Q: What is the target?

A: It is an HI0074 family nucleotidyltransferase substrate-binding subunit from Comamonadaceae, possibly just one domain of it.

Q: And the site, given these sequences?

Target: MSDDRFDQRLSQFRDAVVALKLALAQPEDEFMRDSIIKRFELSFETARKAMRQWLVDQQEVTYESTKKAVMDAAFKTALVTDPDLWTEMTAARNDATHEYDKAKAIEIVALIRARAVAGFDALLAKLEGR

Starting binder, a 67-residue minibinder: HLSAEEIMQIAYRAIDLEKLLEYMPDDEKIDFLVANAQGPNGLDPKDAFDLIADDEDLIARLARRLQ

Structure prediction before any mutation:
């Protein structure tokens, strides 16, 4: 029963990352940056839900645990391994949910290309390996 | 099984709810989430805690209301 809920969260995360990668494969312009950033936001959100559900199923956290407690448990169990990356991604996700100018959009997309996709892929590999 | 479009819309709804909740006073956040967790079409209580900021008092208040 808990496996069904985790499978749903994992599928949502995987599909969000696929959609992000499709946008990243297109020529980048002002409009495409907005699409990339939106899909990053969705990938980050679905990643958090998938991490929480896995950690709940492992009895490391509860549904009532703070987002910080979930991240701490994810590092403790080696579900994720790069705290500086996840701090940067959290800040970028917060920036993405508010208005951003062109310079901020370029900065966010650069982080996504250089590091965030690799972070999502590493997390997917861990969750799919369970 | 959900299509990619359906998955995107579910994730968009969660982001929109989180943004909406940012602008509410704490008592209104709790009342909104409790009301949305009740009834057959309501928010799954397991998902409600992920929609609010990390605030141990707010989380504890929500947990008491959902019990």
């Amino acid at each position: 029963m808990s496996d069904d809920r985790f499978d749903q969260r994992l599928s949502q995360f995987r599909d969000a990352v696929v959609a992000l990668k499709l946008a990243l494969a297109q020529p980048e312009d002002e409009f495409m940056r907005d699409s990339i950033i939106k899909r990053f936001e969705l990938s980050f959100e679905t990643a958090r839900k998938a991490m929480r559900q896995w950690l709940v199923d492992q009895q490391e956290v509860t549904y009532e645990s703070t987002k910080k407690a979930v991240m701490d448990a994810a590092f403790k169990t080696a579900l994720v391994t790069d705290p500086d990356l996840w701090t940067e991604m959290t800040a970028a996700r917060n920036d993405a949910t508010h208005e951003y100018d062109k310079a901020k959009a370029i900065e966010i997309v650069a982080l996504i290309r250089a590091r965030a996709v690799a972070g999502f892929d590493a997390l997917l590999a861990k969750l799919e390996g369970r | 099984h959900l299509s990619a479009e359906e998955i995107m819309q579910i994730a968009y709804r969660a982001i929109d709810l989180e943004k909406l909740l940012e602008y509410m006073p704490d008592d209104e956040k709790i009342d909104f989430l409790v009301a949305n967790a009740q009834g057959p079409n309501g928010l799954d209580p397991k998902d409600a805690f992920d929609l609010i900021a990390d605030d141990e008092d707010l989380i504890a208040r929500l947990a008491r209301r959902l019990q």

A: The site is mostly helical and rich in charged residues, with the target's hydrophobic Leu42 among them and its Tyr63 to Thr66 loop alongside. Every structure and outcome here is computed, not measured.

Q: What does the binder swap Glu18Arg do?

A: It is predicted to impair binding severely. Glu18, in the binder's first helix, forms salt bridges with the target's Lys67 and Arg93, despite lying near its Glu45. Arginine probably turns those attractions into repulsion, and no reliable pose emerges.

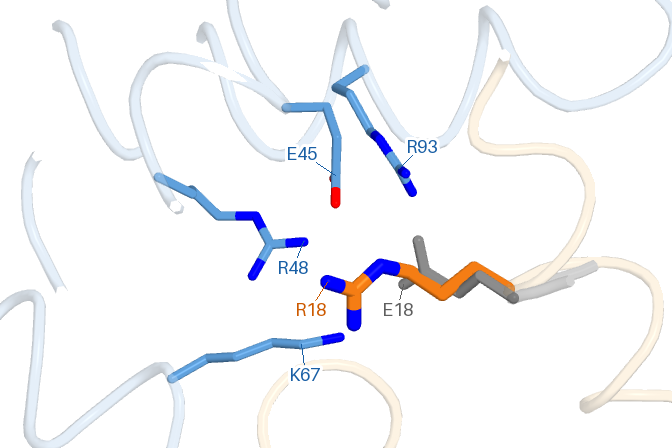
Glu18Arg overlaid on the earlier pose near target Glu45, Lys67 and Arg93, with the old side chain gray, the new orange and target residues blue. Only one of the repeated predictions is pictured each time, with dashes for its possible hydrogen bonds; the description keeps to bonds found in a majority of the models.

Q: And Asp50Tyr/Ile52Glu?

A: The pair scores far below the incumbent, still the starting design. The binder's Asp50, in helix 3, pairs with target Arg48 and Arg52, while Ile52 hydrogen-bonds through its backbone to target Lys67. Tyrosine cannot replace those salt bridges, but the pose is uncertain and either swap could be responsible.

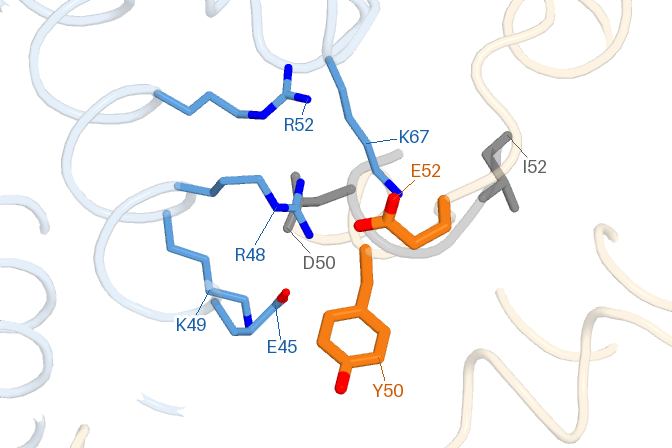
Asp50Tyr/Ile52Glu overlaid on the earlier pose near target Arg48, Arg52 and Lys67.

Q: What about Pro25Ser/Lys46Gln/Ile59Val?

A: That is a predicted loss. The binder's Pro25 makes no lasting contact, but Lys46 rests against target Arg5 and Tyr63, and Ile59, in helix 4, against target Glu64 and Thr66. Shorter side chains may pack less well, though there is no dependable pose to check.

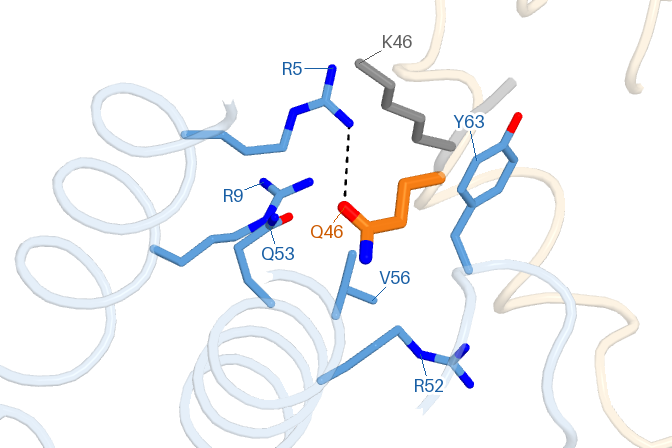
Lys46Gln near target Arg5, Arg9 and Tyr63.

Q: How does Ile7Arg/Met8Leu/Asp57Glu fare?

A: It is predicted to improve binding and becomes the incumbent. In binder helix 1, Ile7 merely lies against target Gln12 and Asp15, whereas Arg7 forms a salt bridge with that aspartate. Leu8 packs against target Asp15 and Ala16 instead of Leu42, and position 57 stays off the interface. The binder's Lys19 also picks up target Glu41. The new charge pairs plausibly help, but no swap is isolated.

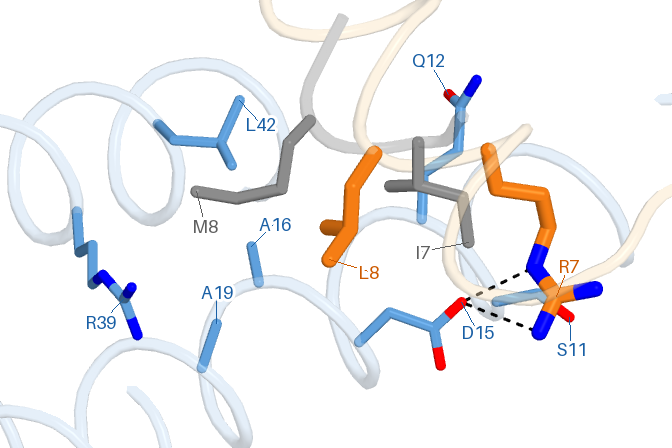
Met8Leu and Ile7Arg near target Gln12, Asp15, Ala16 and Leu42.

Q: What follows from Leu8Met/Asp47Trp/Ile52Thr?

A: The step is predicted to destabilize the complex greatly, leaving its pose unresolved. Met8 simply restores the binder's starting residue, and Thr52 shortens a side chain. The likelier cause is tryptophan in helix 3, which cannot keep Asp47's salt bridges to target Arg5 and Arg9.

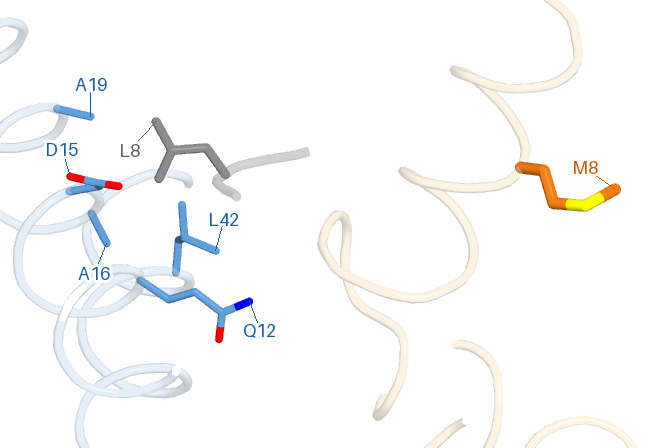
Leu8Met overlaid on the earlier pose near target Asp15 and Ala16.

Q: And Asp50Gly/Glu56Asp?

A: A large predicted loss follows, with no trustworthy pose. The binder's Glu56 only grazes target Thr66, so suspicion falls on Gly50. It gives up the salt bridges to target Arg48 and Arg52, and its flexibility may loosen the helix.

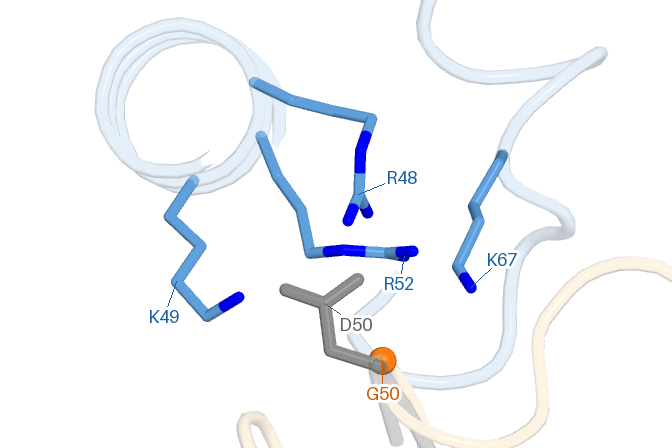
Asp50Gly overlaid on the earlier pose near target Arg48, Lys49 and Arg52.

Q: What does Ala4Ser/Glu18Asn do?

A: It is predicted to diminish binding sharply, and the binder's placement becomes uncertain. Its Ala4 hardly reaches target Asp15. Asn18 is polar but uncharged, which suggests that target Lys67 and Arg93 need a true negative partner.

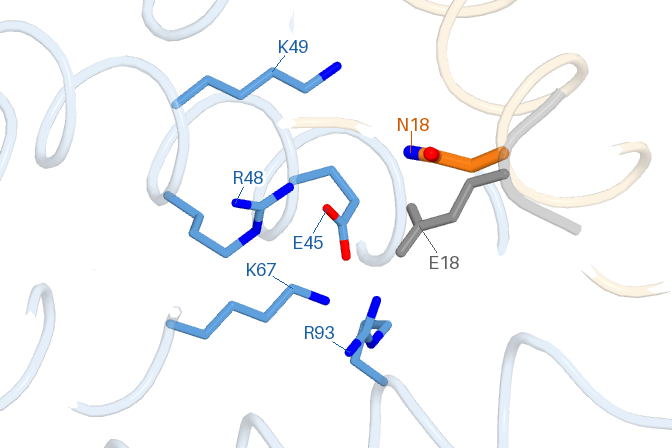
Glu18Asn near target Glu45, Lys67 and Arg93.

Q: How about Ile15Leu/Ala37Val?

A: This is a predicted gain, and both swaps are kept. The binder's Leu15 covers the same target residues as isoleucine, Glu41, Leu42 and Glu45, while position 37, in helix 2, stays clear of the target. A backbone hydrogen bond to target Lys67 appears at binder Ala53 as one at Asp50 disappears. Leucine may suit the helix or the surface better, but the contacts do not settle it.

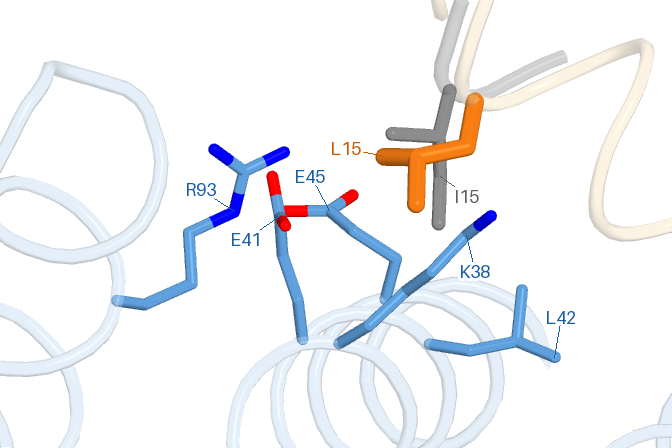
Ile15Leu near target Glu41, Leu42 and Glu45.

Q: What happens with Lys46Tyr/Ile59Tyr?

A: It scores far below the incumbent. The binder's Tyr46 keeps the packing on target Arg5 and Tyr63, and Tyr59 hydrogen-bonds to the backbone of target Tyr63 and Glu64 but leaves Thr66. Elsewhere, binder Asp47 loses target Arg5 while gaining Lys49, and Ala53 loses its backbone bond. The bulky rings may push the binder out of position.

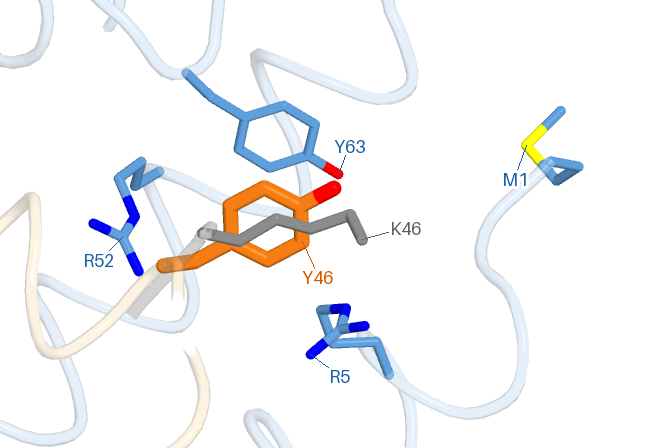
Lys46Tyr near target Arg5, Arg52 and Tyr63.

Q: And Asp47Leu/Ala53Gln?

A: The two are predicted to impair binding heavily, and no firm pose remains. The binder's Leu47 offers no charge to target Arg5 and Arg9. Its loop residue Ala53 sits snugly against target Lys67, where glutamine may be too large.

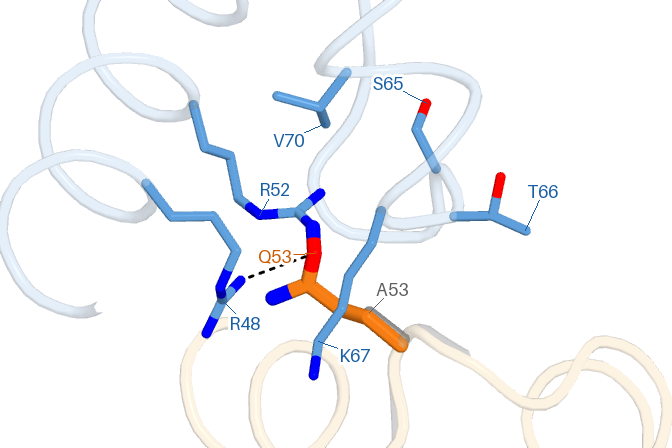
Ala53Gln near target Ser65, Thr66 and Lys67.

Q: What of Leu15Val/Glu18Asn/Ala53Gln?

A: That brings a large predicted loss and an unreliable pose. In the binder, Val15 has less reach toward target Leu42, Asn18 forfeits the bridges to target Lys67 and Arg93, and Gln53 may crowd Lys67. Their shares cannot be separated.

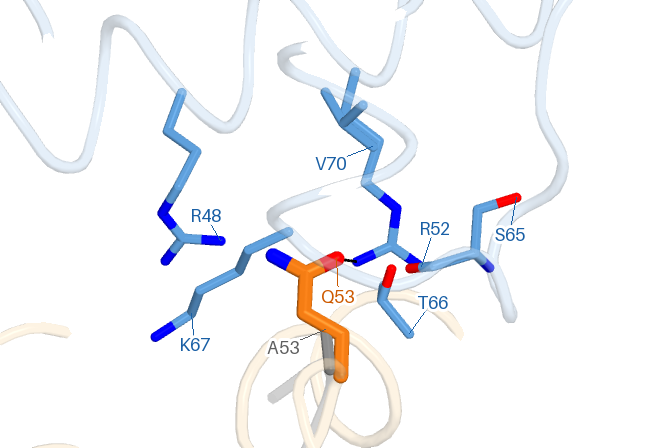
Ala53Gln near target Thr66, Lys67 and Val70.

Q: How does Ala14Asp/Lys46Glu/Phe49Val do?

A: It is predicted to destabilize the complex badly. The binder's Asp14 turns a faint contact with target Lys49 into a salt bridge. However, Glu46 stops packing on target Arg5, though its backbone bonds to Arg52, and Val49 touches target Tyr63 instead of Glu64. Lost packing along helix 3 may outweigh the added charge pair.

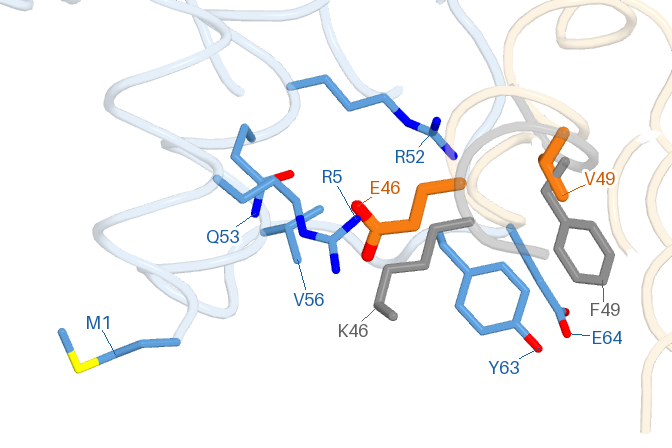
Lys46Glu and Phe49Val near target Arg5, Arg52, Tyr63 and Glu64.

Q: And Phe49Glu alone?

A: It is predicted to diminish binding steeply. The binder's Phe49 lies against target Glu64, so glutamate puts like charges together. The apparent repulsion seems to carry further: binder Glu18 trades target Lys67 and Arg93 for Lys49, and Ala53's backbone bond goes.

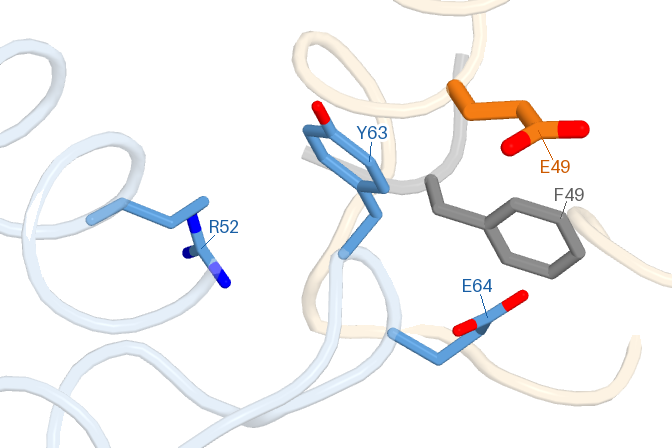
Phe49Glu near target Arg52, Tyr63 and Glu64.

Q: What does Asp55Ser do?

A: It is predicted to boost binding and joins the incumbent. Neither residue at this binder loop position holds a contact with the target, and the only new feature is binder Lys19 nearing the like-charged target Lys38. The contacts do not explain the gain.

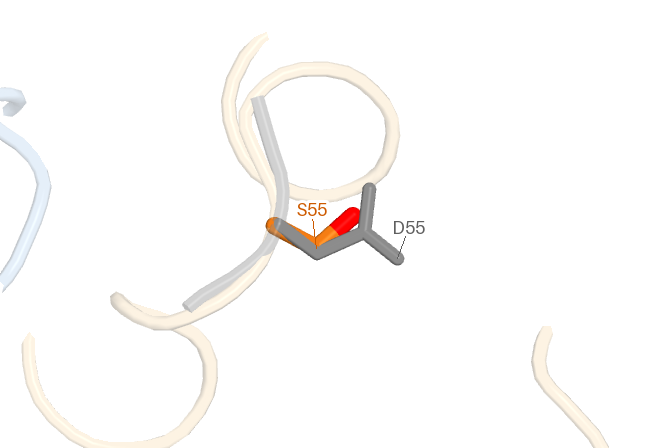
Asp55Ser, with no target residue close enough to be drawn.

Q: What about Glu18Ile/Asp54Asn?

A: This scores far below the incumbent, without a convincing pose. The binder's Glu18 and its loop residue Asp54 both form salt bridges with target Lys67. Neutralizing both probably leaves that lysine, along with target Arg93, without a partner.

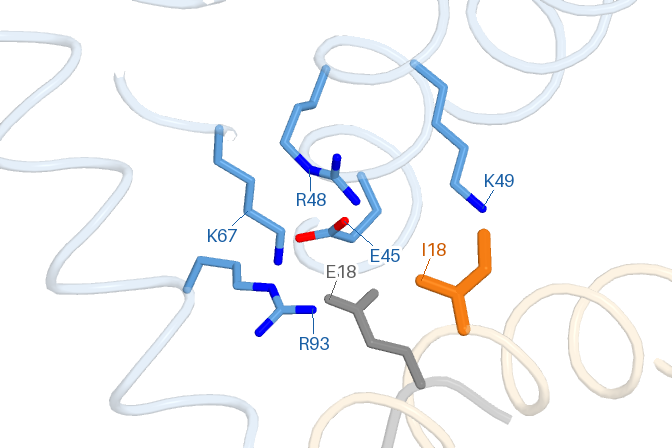
Glu18Ile overlaid on the earlier pose near target Glu45, Lys67 and Arg93.

Q: And Phe49Leu?

A: It scores about level with the incumbent, which stays. The binder's Leu49 leans on target Tyr63 rather than Glu64. An aromatic ring therefore seems dispensable when a sizeable hydrophobic side chain replaces it.

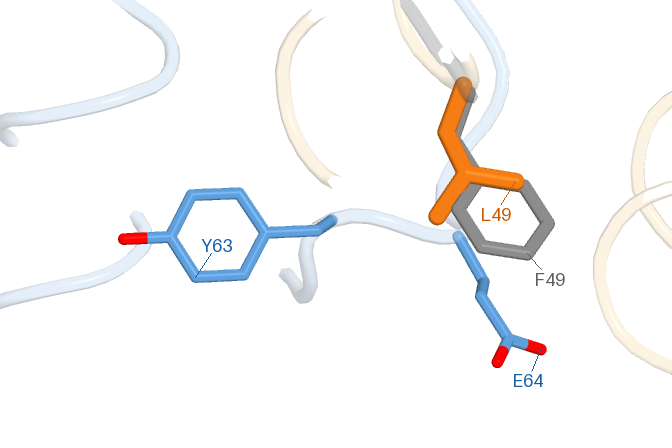
Phe49Leu near target Tyr63 and Glu64.

Q: How does Glu22Lys/Leu43Ile/Lys46Tyr fare?

A: It is a predicted loss. Binder position 22 gives up a slight touch on target Thr97, and position 43 remains out of contact. Tyr46 keeps target Arg5 and Tyr63 and adds a backbone bond to Arg52, against which binder Asp50 now packs. These contacts offer no clear reason for the decline.

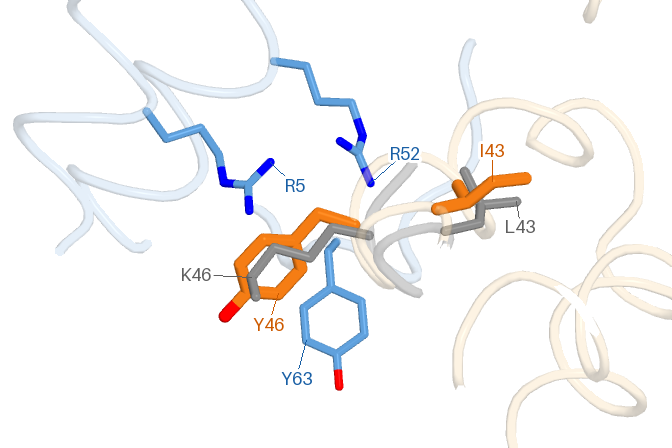
Lys46Tyr and Leu43Ile near target Arg5, Arg52 and Tyr63.

Q: Which design comes out best?

A: The one carrying Ile7Arg/Met8Leu/Ile15Leu/Ala37Val/Asp55Ser/Asp57Glu. It scores far above the start, and its interface is predicted with confidence.

Final binder: HLSAEERLQIAYRALDLEKLLEYMPDDEKIDFLVANVQGPNGLDPKDAFDLIADSEELIARLARRLQ

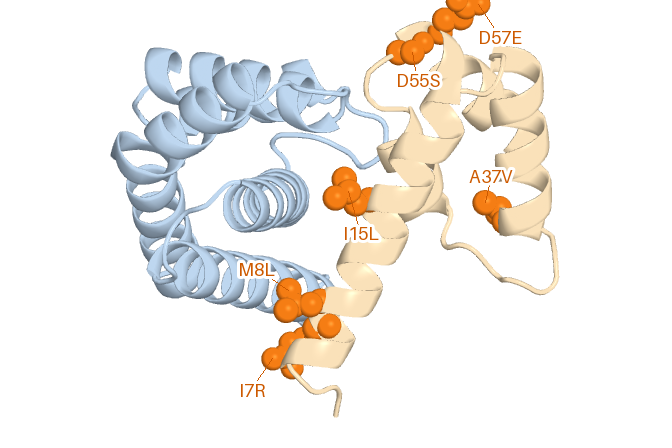
The final complex, with the target pale blue, the binder pale orange and side chains that differ from the start as orange spheres.

Q: So what does this target want from a binder?

A: The predictions favor acidic side chains facing its basic residues: binder Glu18 for target Lys67 and Arg93, Asp47 for Arg5 and Arg9, Asp50 for Arg48, Lys49 and Arg52, and Asp54 for Lys67. Every step removing one of these brings a large predicted loss, though only position 18 is changed alone.

Along binder helix 1, the favored design sets Arg7 against target Asp15, Leu8 against Ala16, and Ala11, Tyr12 and Leu15 around Leu42. Near the target's loop, the predictions favor phenylalanine or leucine at binder position 49, along with Lys46, a small Ala53 and Ile59, though evidence for those three comes from combined swaps. Away from the interface, they prefer serine to aspartate at 55.

They disfavor a positive charge at binder position 18, a negative one at 49, and combinations that put tyrosine at 46 or 59 or glutamine at 53.